The target was the ribbon-helix-helix domain-containing protein from Ancylobacter.

Target sequence: MAKSINKHSIMVGERKTSISLEPEFFGAIKDIARRERMPLGALAQEIDANRNSGTNLSAAIRLYVLADLQRRLEV

Starting nanobody, numbered sequentially along the chain: EVQLVESGGGVVQPGRSLRLSCAASGFTIKNYGMSWVRQAPGKGLEWIGDISIFGKTDYNPSLKSLVTISRDDSTNTLYLQMNSLRAEDTAIYYCAKGRGMSSSVLDLWGKGTLVTVSS

All structures and binding outcomes described here were predicted by computation, and none was measured in an assay.

## Variant 1

The binder's Phe27 was changed to His and its Phe54 to Asn. Phe27 had only grazed target Glu74, whereas Phe54 had nestled among Ile47, Asn50, Arg51, Ala60 and Leu63, its backbone hydrogen-bonded to target Asn52. The pair was predicted to weaken binding greatly, so the starting design remained the parent sequence. No reliable complex emerged, and the loss of the well-surrounded Phe54 ring seemed the likelier cause.

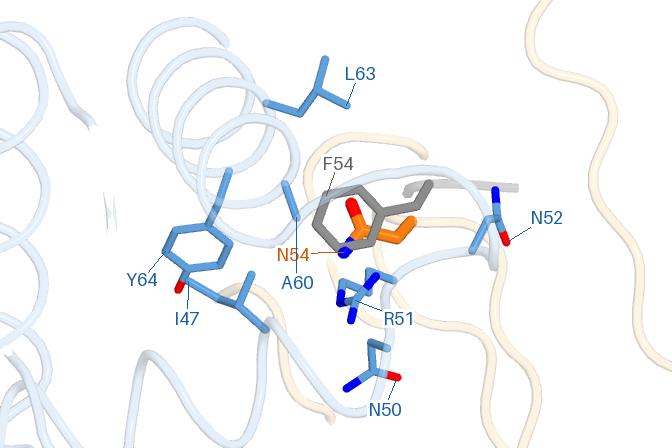
Phe54 to Asn, with the old side chain gray, the new one orange, and target residues including Ile47, Ala60 and Leu63 blue. Dashes in these pictures mark polar contacts in a single prediction; the text goes by what most predictions agree on, which may be fewer bonds.

## Variant 2

Met101 to Phe replaced a CDR3 residue that had rested against target Glu46, Ile47, Asn50 and Tyr64. This was expected to hurt. The ring kept these contacts except for Ile47, and binder Asn31 lost touch with target Ala67. Flexible methionine probably followed this surface better than a rigid ring.

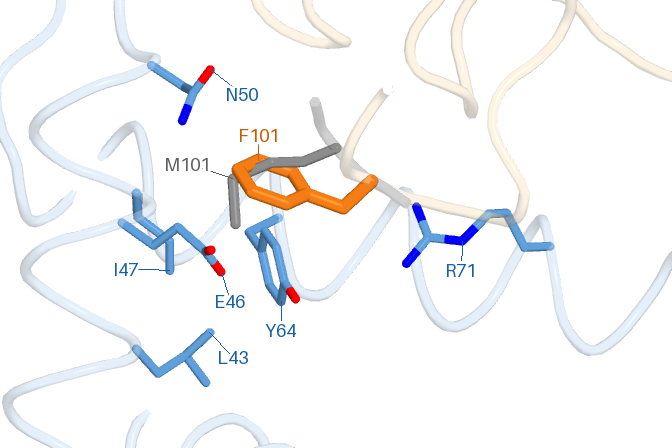
Met101 to Phe beside target Glu46, Ile47, Asn50 and Tyr64.

## Variant 3

Phe54 to Leu altered the CDR2 residue lying against target Ile47 and Leu63, while Ser102 to Tyr altered a CDR3 residue that had just brushed Glu46 and Asn50. Predicted binding fell sharply, and the binder could not be placed with confidence. Leucine may have been an inadequate substitute for a flat ring, though the bulky tyrosine could also have interfered.

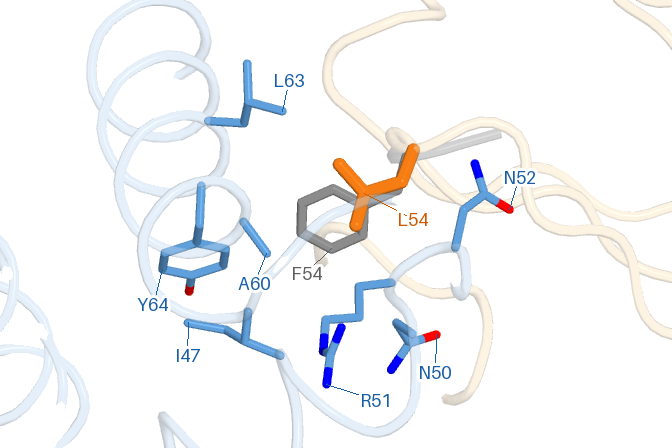
Phe54 to Leu, overlaid on the parent's pose, near target Ile47, Ala60 and Leu63.

## Variant 4

Phe54 to Asn was now made alone, removing the ring from the target patch around Ile47, Ala60 and Leu63. It was expected to hurt badly, and no dependable binding mode was found. This substitution was therefore damaging even without His27, probably because a small polar amide could not cover those nonpolar side chains.

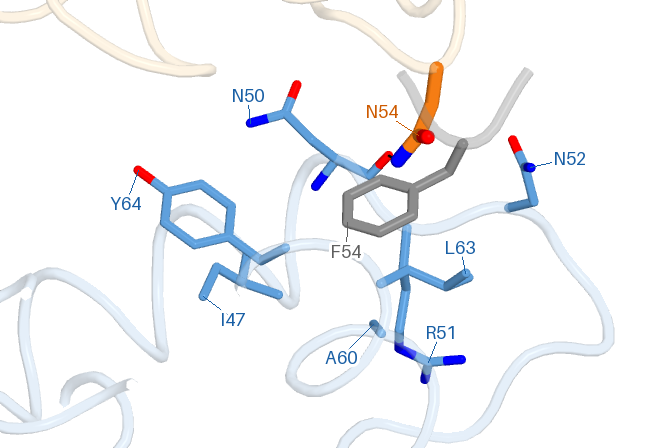
Phe54 to Asn among target Ile47, Asn50, Arg51, Ala60 and Leu63.

## Variant 5

Ser52 to Gly was paired with Met101 to Leu. Binder Ser52 had touched target Asn50 and hydrogen-bonded to its backbone, and Met101 had reached Ile47 and Tyr64. Much weaker binding was predicted, with no trustworthy structure to inspect. Glycine may have loosened CDR2, or branched leucine may have fitted poorly.

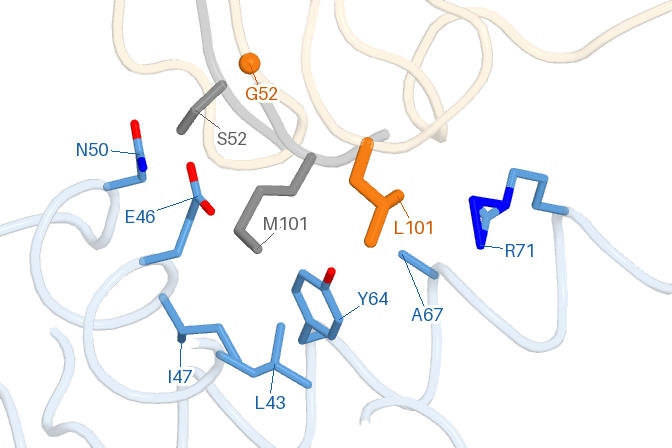
Met101 to Leu and Ser52 to Gly near target Ile47, Asn50 and Tyr64.

## Variant 6

Met101 to Trp put a larger side chain where methionine had met target Glu46, Ile47, Asn50 and Tyr64. The substitution was predicted to weaken binding. Its contacts could not be assigned reliably, but together with Phe101 it suggested that aromatic bulk suited this site less well than a slender chain.

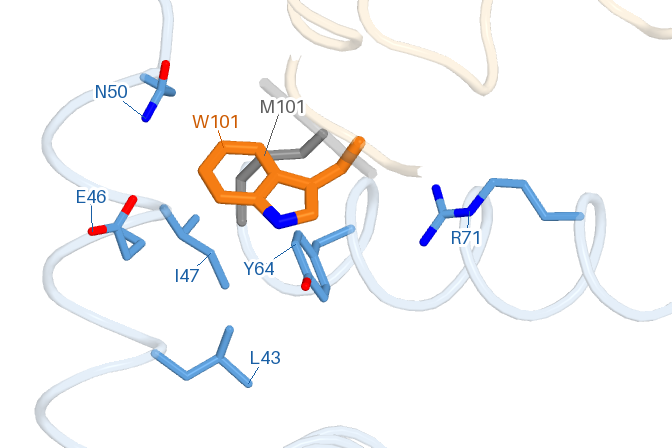
Met101 to Trp beside target Glu46, Ile47 and Tyr64.

## Variant 7

Asn31 to Arg in CDR1 accompanied Lys56 to Glu in CDR2. Asn31 had lain against target Ala67, Gln70 and Arg71, hydrogen-bonding to the latter two. Lys56 had touched target Asn50 and Arg51, with hydrogen bonds to Ala49 and Asn52. The combination was expected to hurt severely and gave no convincing complex. Glutamate could not donate lysine's hydrogen bond to the Ala49 backbone, and Arg31 may have been repelled by target Arg71.

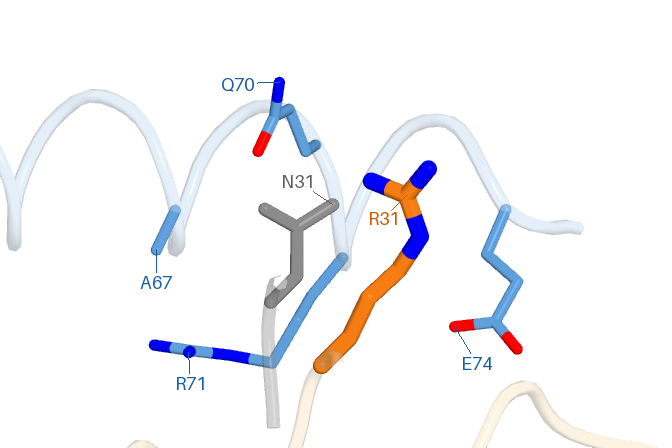
Asn31 to Arg near target Ala67, Gln70 and Arg71.

## Variant 8

Phe27 to Arg changed the CDR1 residue that had made only glancing contact with target Glu74. It was predicted to strengthen binding, and this variant became the parent sequence. Arg27 settled against Glu74, although binder Lys56 lost its backbone hydrogen bond to target Asn52. Opposite charges plausibly favored the new contact, though no salt bridge was modelled.

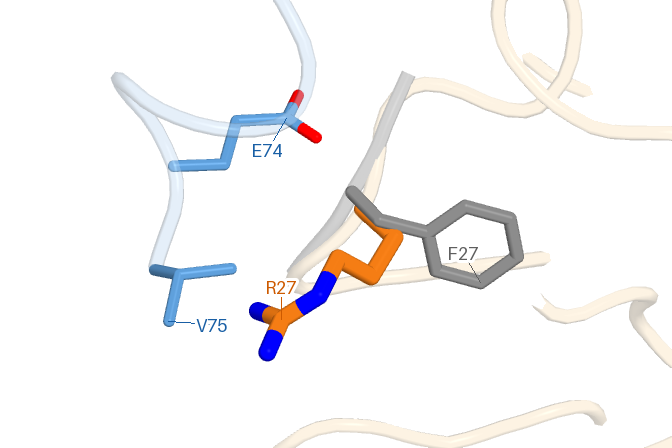
Phe27 to Arg beside target Glu74 and Val75.

## Variant 9

Lys56 to His came with Gly100 to Asp. The lysine had hydrogen-bonded to the target's Ala49 backbone and leaned on Asn50 and Arg51, while the glycine had scarcely reached Arg71. A large loss of binding was predicted, and the binder's placement was uncertain. Histidine may have lacked lysine's reach, or CDR3 may have needed glycine's flexibility.

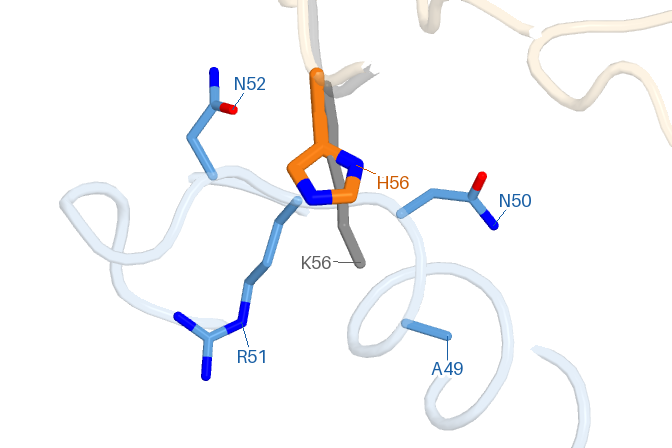
Lys56 to His, overlaid on the parent's pose, near target Ala49, Asn50 and Arg51.

## Variant 10

Arg27 to Phe and Thr28 to Ser both involved target Glu74, which Arg27 had contacted and Thr28 had held through backbone and side-chain hydrogen bonds. Together they were expected to hurt. Ser28 preserved the hydrogen bonds, but Phe27 hardly met Glu74, and binder Asn31 lost target Ala67. Removing the arginine was the likelier cause, given variant 8.

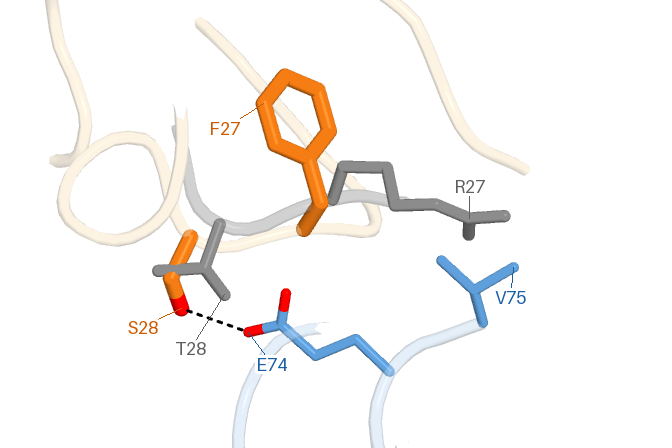
Thr28 to Ser and Arg27 to Phe beside target Glu74 and Val75.

## Variant 11

Asn31 to Trp was combined with Ser102 to Asn. Asn31 had contacted target Ala67, Gln70 and Arg71, and in this parent sequence Ser102 had hydrogen-bonded to Glu46. The pair was expected to help, and both substitutions were carried forward.

Trp31 extended along the target helix to Leu66, keeping the backbone hydrogen bond to Arg71 but giving up the bond to Gln70. Asn102 rested against target Asn50. Elsewhere in the binder, Lys56 regained its bond to target Asn52, Lys30 lost its bond to Gln70, and Ser52 kept only its hydrogen bond with Asn50. Broader nonpolar coverage by the indole may have outweighed the losses, although Asn102 could have contributed.

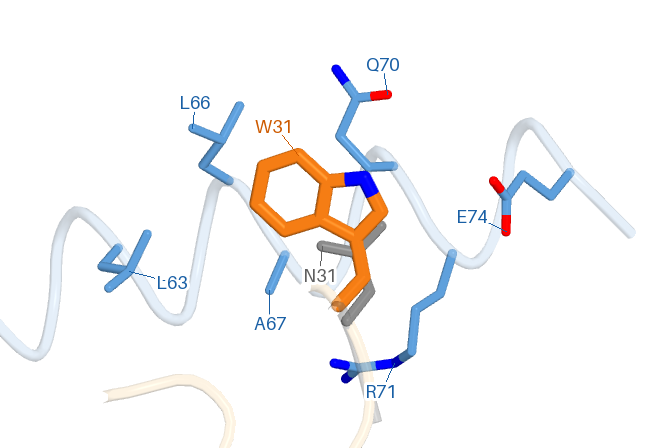
Asn31 to Trp near target Leu66, Ala67, Gln70 and Arg71.

## Variant 12

Arg27 to Phe, this time alone, removed the arginine lying against target Glu74. Weaker binding was predicted. Phe27 made only marginal contact, and binder Tyr32 lost its hydrogen bond to Glu74. This supported the inference that a positive side chain suited that acidic spot better than a nonpolar ring.

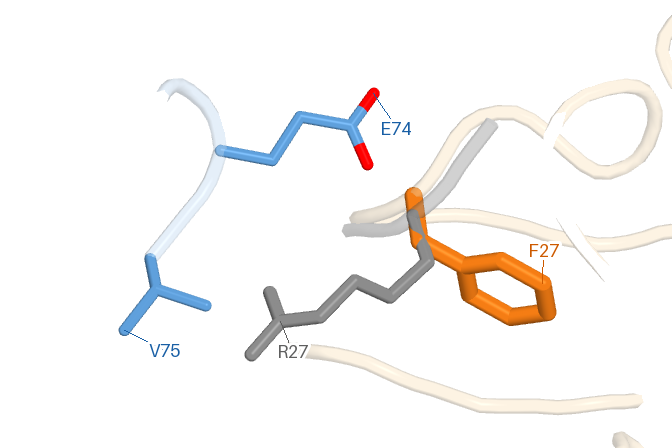
Arg27 to Phe beside target Glu74 and Val75.

## Variant 13

Trp31 to Leu and Asn102 to Thr replaced residues that had touched, respectively, the target helix around Leu66 and target Asn50. The variant was predicted to weaken binding. Leu31 fell short of Leu66, and Thr102 contacted Glu46 instead of Asn50. In CDR2, Ser52 recovered its packing against Asn50, but Phe54 lost target Leu63 and Lys56 lost target Arg51 and Asn52. Leucine's smaller surface was a plausible cause, though neither substitution was isolated.

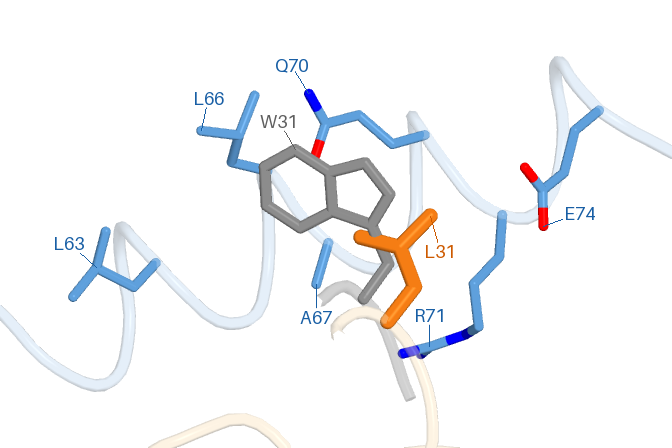
Trp31 to Leu near target Leu66, Ala67, Gln70 and Arg71.

## Variant 14

Gly55 to Gln and Gly100 to Ala added side chains where the binder had only skimmed target Asn52 and Arg71, respectively. They were expected to hurt greatly, and no credible complex resulted. Such sparse contacts did not explain the loss; either glycine may have permitted a necessary loop shape.

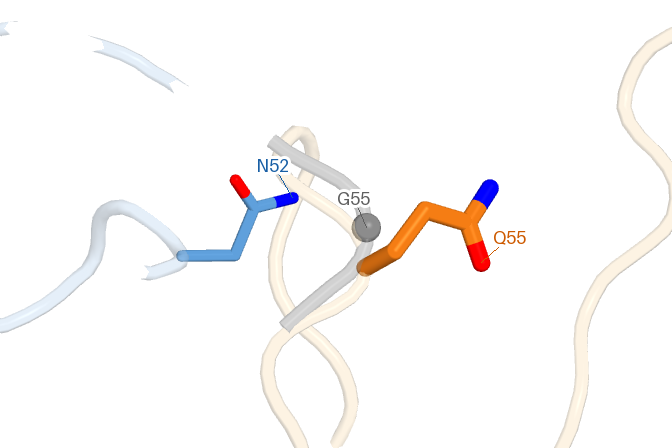
Gly55 to Gln beside target Asn52.

## Variant 15

Ser52 to Tyr and Phe54 to Tyr both lay in CDR2. Ser52 had hydrogen-bonded to the target's Asn50 backbone, and Phe54 had occupied the patch around Ala60. Binding was predicted to weaken sharply. Tyr54 nevertheless retained the ring's contacts and added a hydrogen bond to the Ala60 backbone. Tyr52 touched Asn50 without serine's bond, and binder Lys56 lost target Arg51. Crowding at position 52 or the cost of burying the Tyr54 hydroxyl might have been responsible.

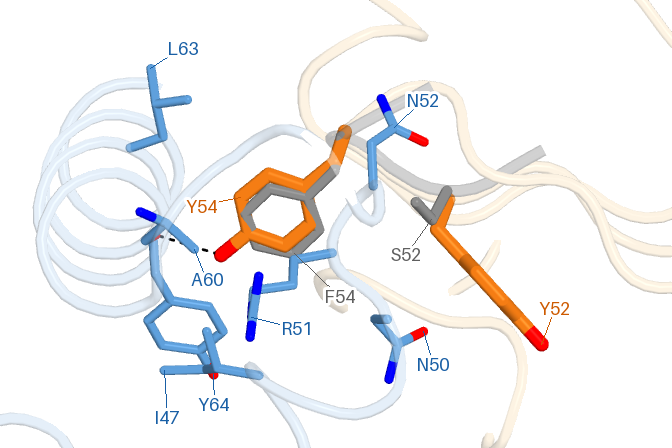
Phe54 to Tyr and Ser52 to Tyr near target Asn50, Arg51 and Ala60.

## Variant 16

Thr28 to Tyr and Lys56 to Leu replaced side chains that had hydrogen-bonded to target Glu74 and the Ala49 backbone, respectively. The pair was expected to hurt substantially, and the bound arrangement was unresolved. Leucine had no side-chain donor and tyrosine carried its hydroxyl much farther out, so both polar anchors may have been lost.

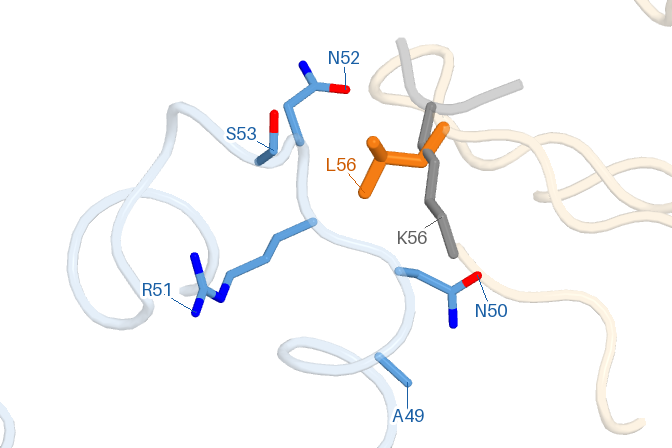
Lys56 to Leu near target Ala49, Asn50, Arg51 and Asn52.

## Variant 17

Ser52 to Asn was joined by Asp58 to Asn. Ser52 had bonded to the target's Asn50 backbone, while Asp58 had made no lasting target contact. Stronger binding was predicted, and both substitutions entered the parent sequence.

Binder Asn52 kept that bond and added one to the Asn50 side chain, and binder Asn102 also gained a hydrogen bond to Asn50. Meanwhile Phe54 drew away from target Ile47, and Lys56 from Asn50 and Arg51. An amide can both donate and accept hydrogen bonds, so the richer network was a likely explanation, but removing the charge at position 58 could also have mattered.

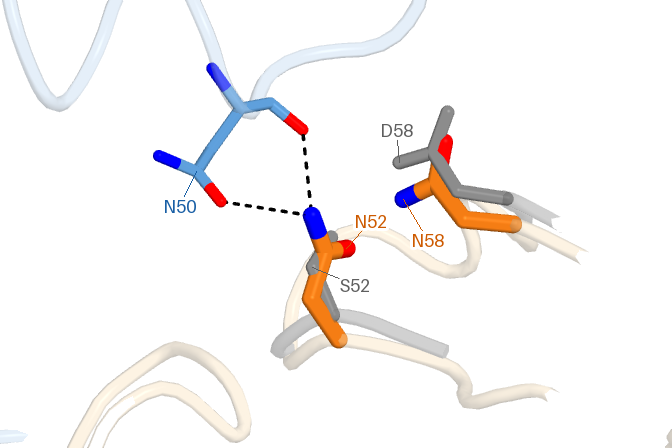
Ser52 to Asn and Asp58 to Asn with target Asn50.

## Variant 18

The binder's Asn52 was changed to Lys and its Met101 to Phe. The asparagine had hydrogen-bonded to target Asn50, and the methionine had contacted Glu46, Ile47, Asn50 and Tyr64. This was predicted to weaken binding greatly.

Lys52 formed a salt bridge with target Glu46 and touched Asn50 without hydrogen-bonding to it, while Phe101 met only Leu43 and Tyr64. Binder Lys56 regained Asn50, but Trp31 lost target Leu66 and Phe54 lost Asn50 and Arg51. The salt bridge apparently could not repay the wider disruption.

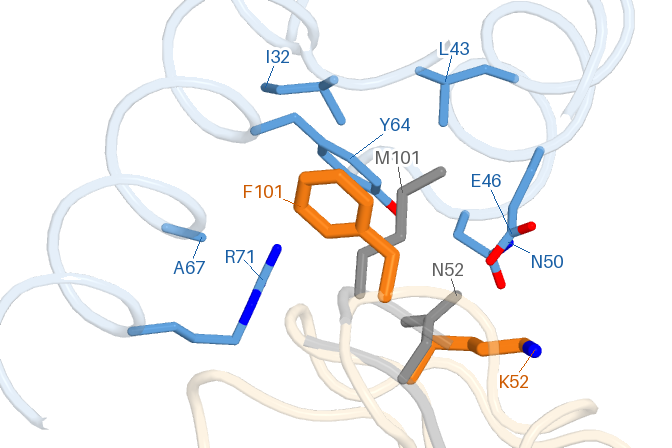
Met101 to Phe and Asn52 to Lys, with the parent overlaid on the new pose, near target Leu43, Glu46, Asn50 and Tyr64.

## What the predictions favored

Variant 17 was the best design, with far stronger predicted binding than the start. It carried Phe27 to Arg, Asn31 to Trp, Ser52 to Asn, Asp58 to Asn and Ser102 to Asn.

Final sequence: EVQLVESGGGVVQPGRSLRLSCAASGRTIKWYGMSWVRQAPGKGLEWIGDINIFGKTNYNPSLKSLVTISRDDSTNTLYLQMNSLRAEDTAIYYCAKGRGMNSSVLDLWGKGTLVTVSS

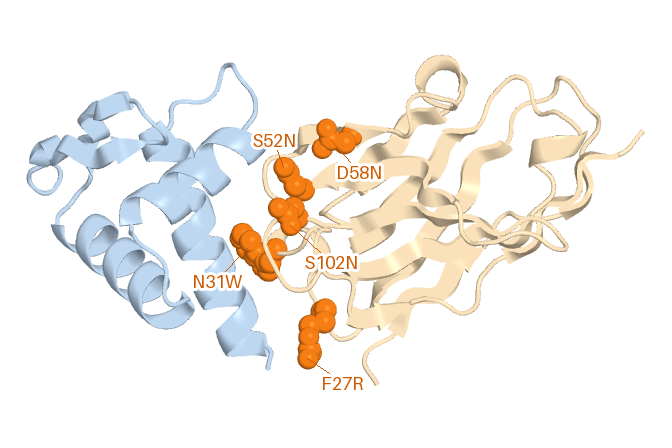
The final complex, with the target pale blue, the binder pale orange and side chains that differ from the start as orange spheres.

The predictions favored nonpolar contacts with the target's helices: binder Trp31 against Leu66 and Ala67, Phe54 against Ala60 and Leu63, Ile53 against Tyr64, and flexible Met101 across Ile47 and Tyr64. Polar contacts complemented these. Target Glu74 was met by positive Arg27 and by hydrogen bonds from Thr28 and Tyr32, target Asn50 by the amides of binder Asn52 and Asn102, and the Ala49 backbone by the long Lys56 side chain.

Single substitutions argued against Phe at binder position 27, Asn at 54, and Phe or Trp at 101. Less certainly, because the evidence came from pairs, the predictions also disfavored shrinking Trp31, placing a large side chain at 52, replacing Lys56, or adding side chains at Gly55 and Gly100.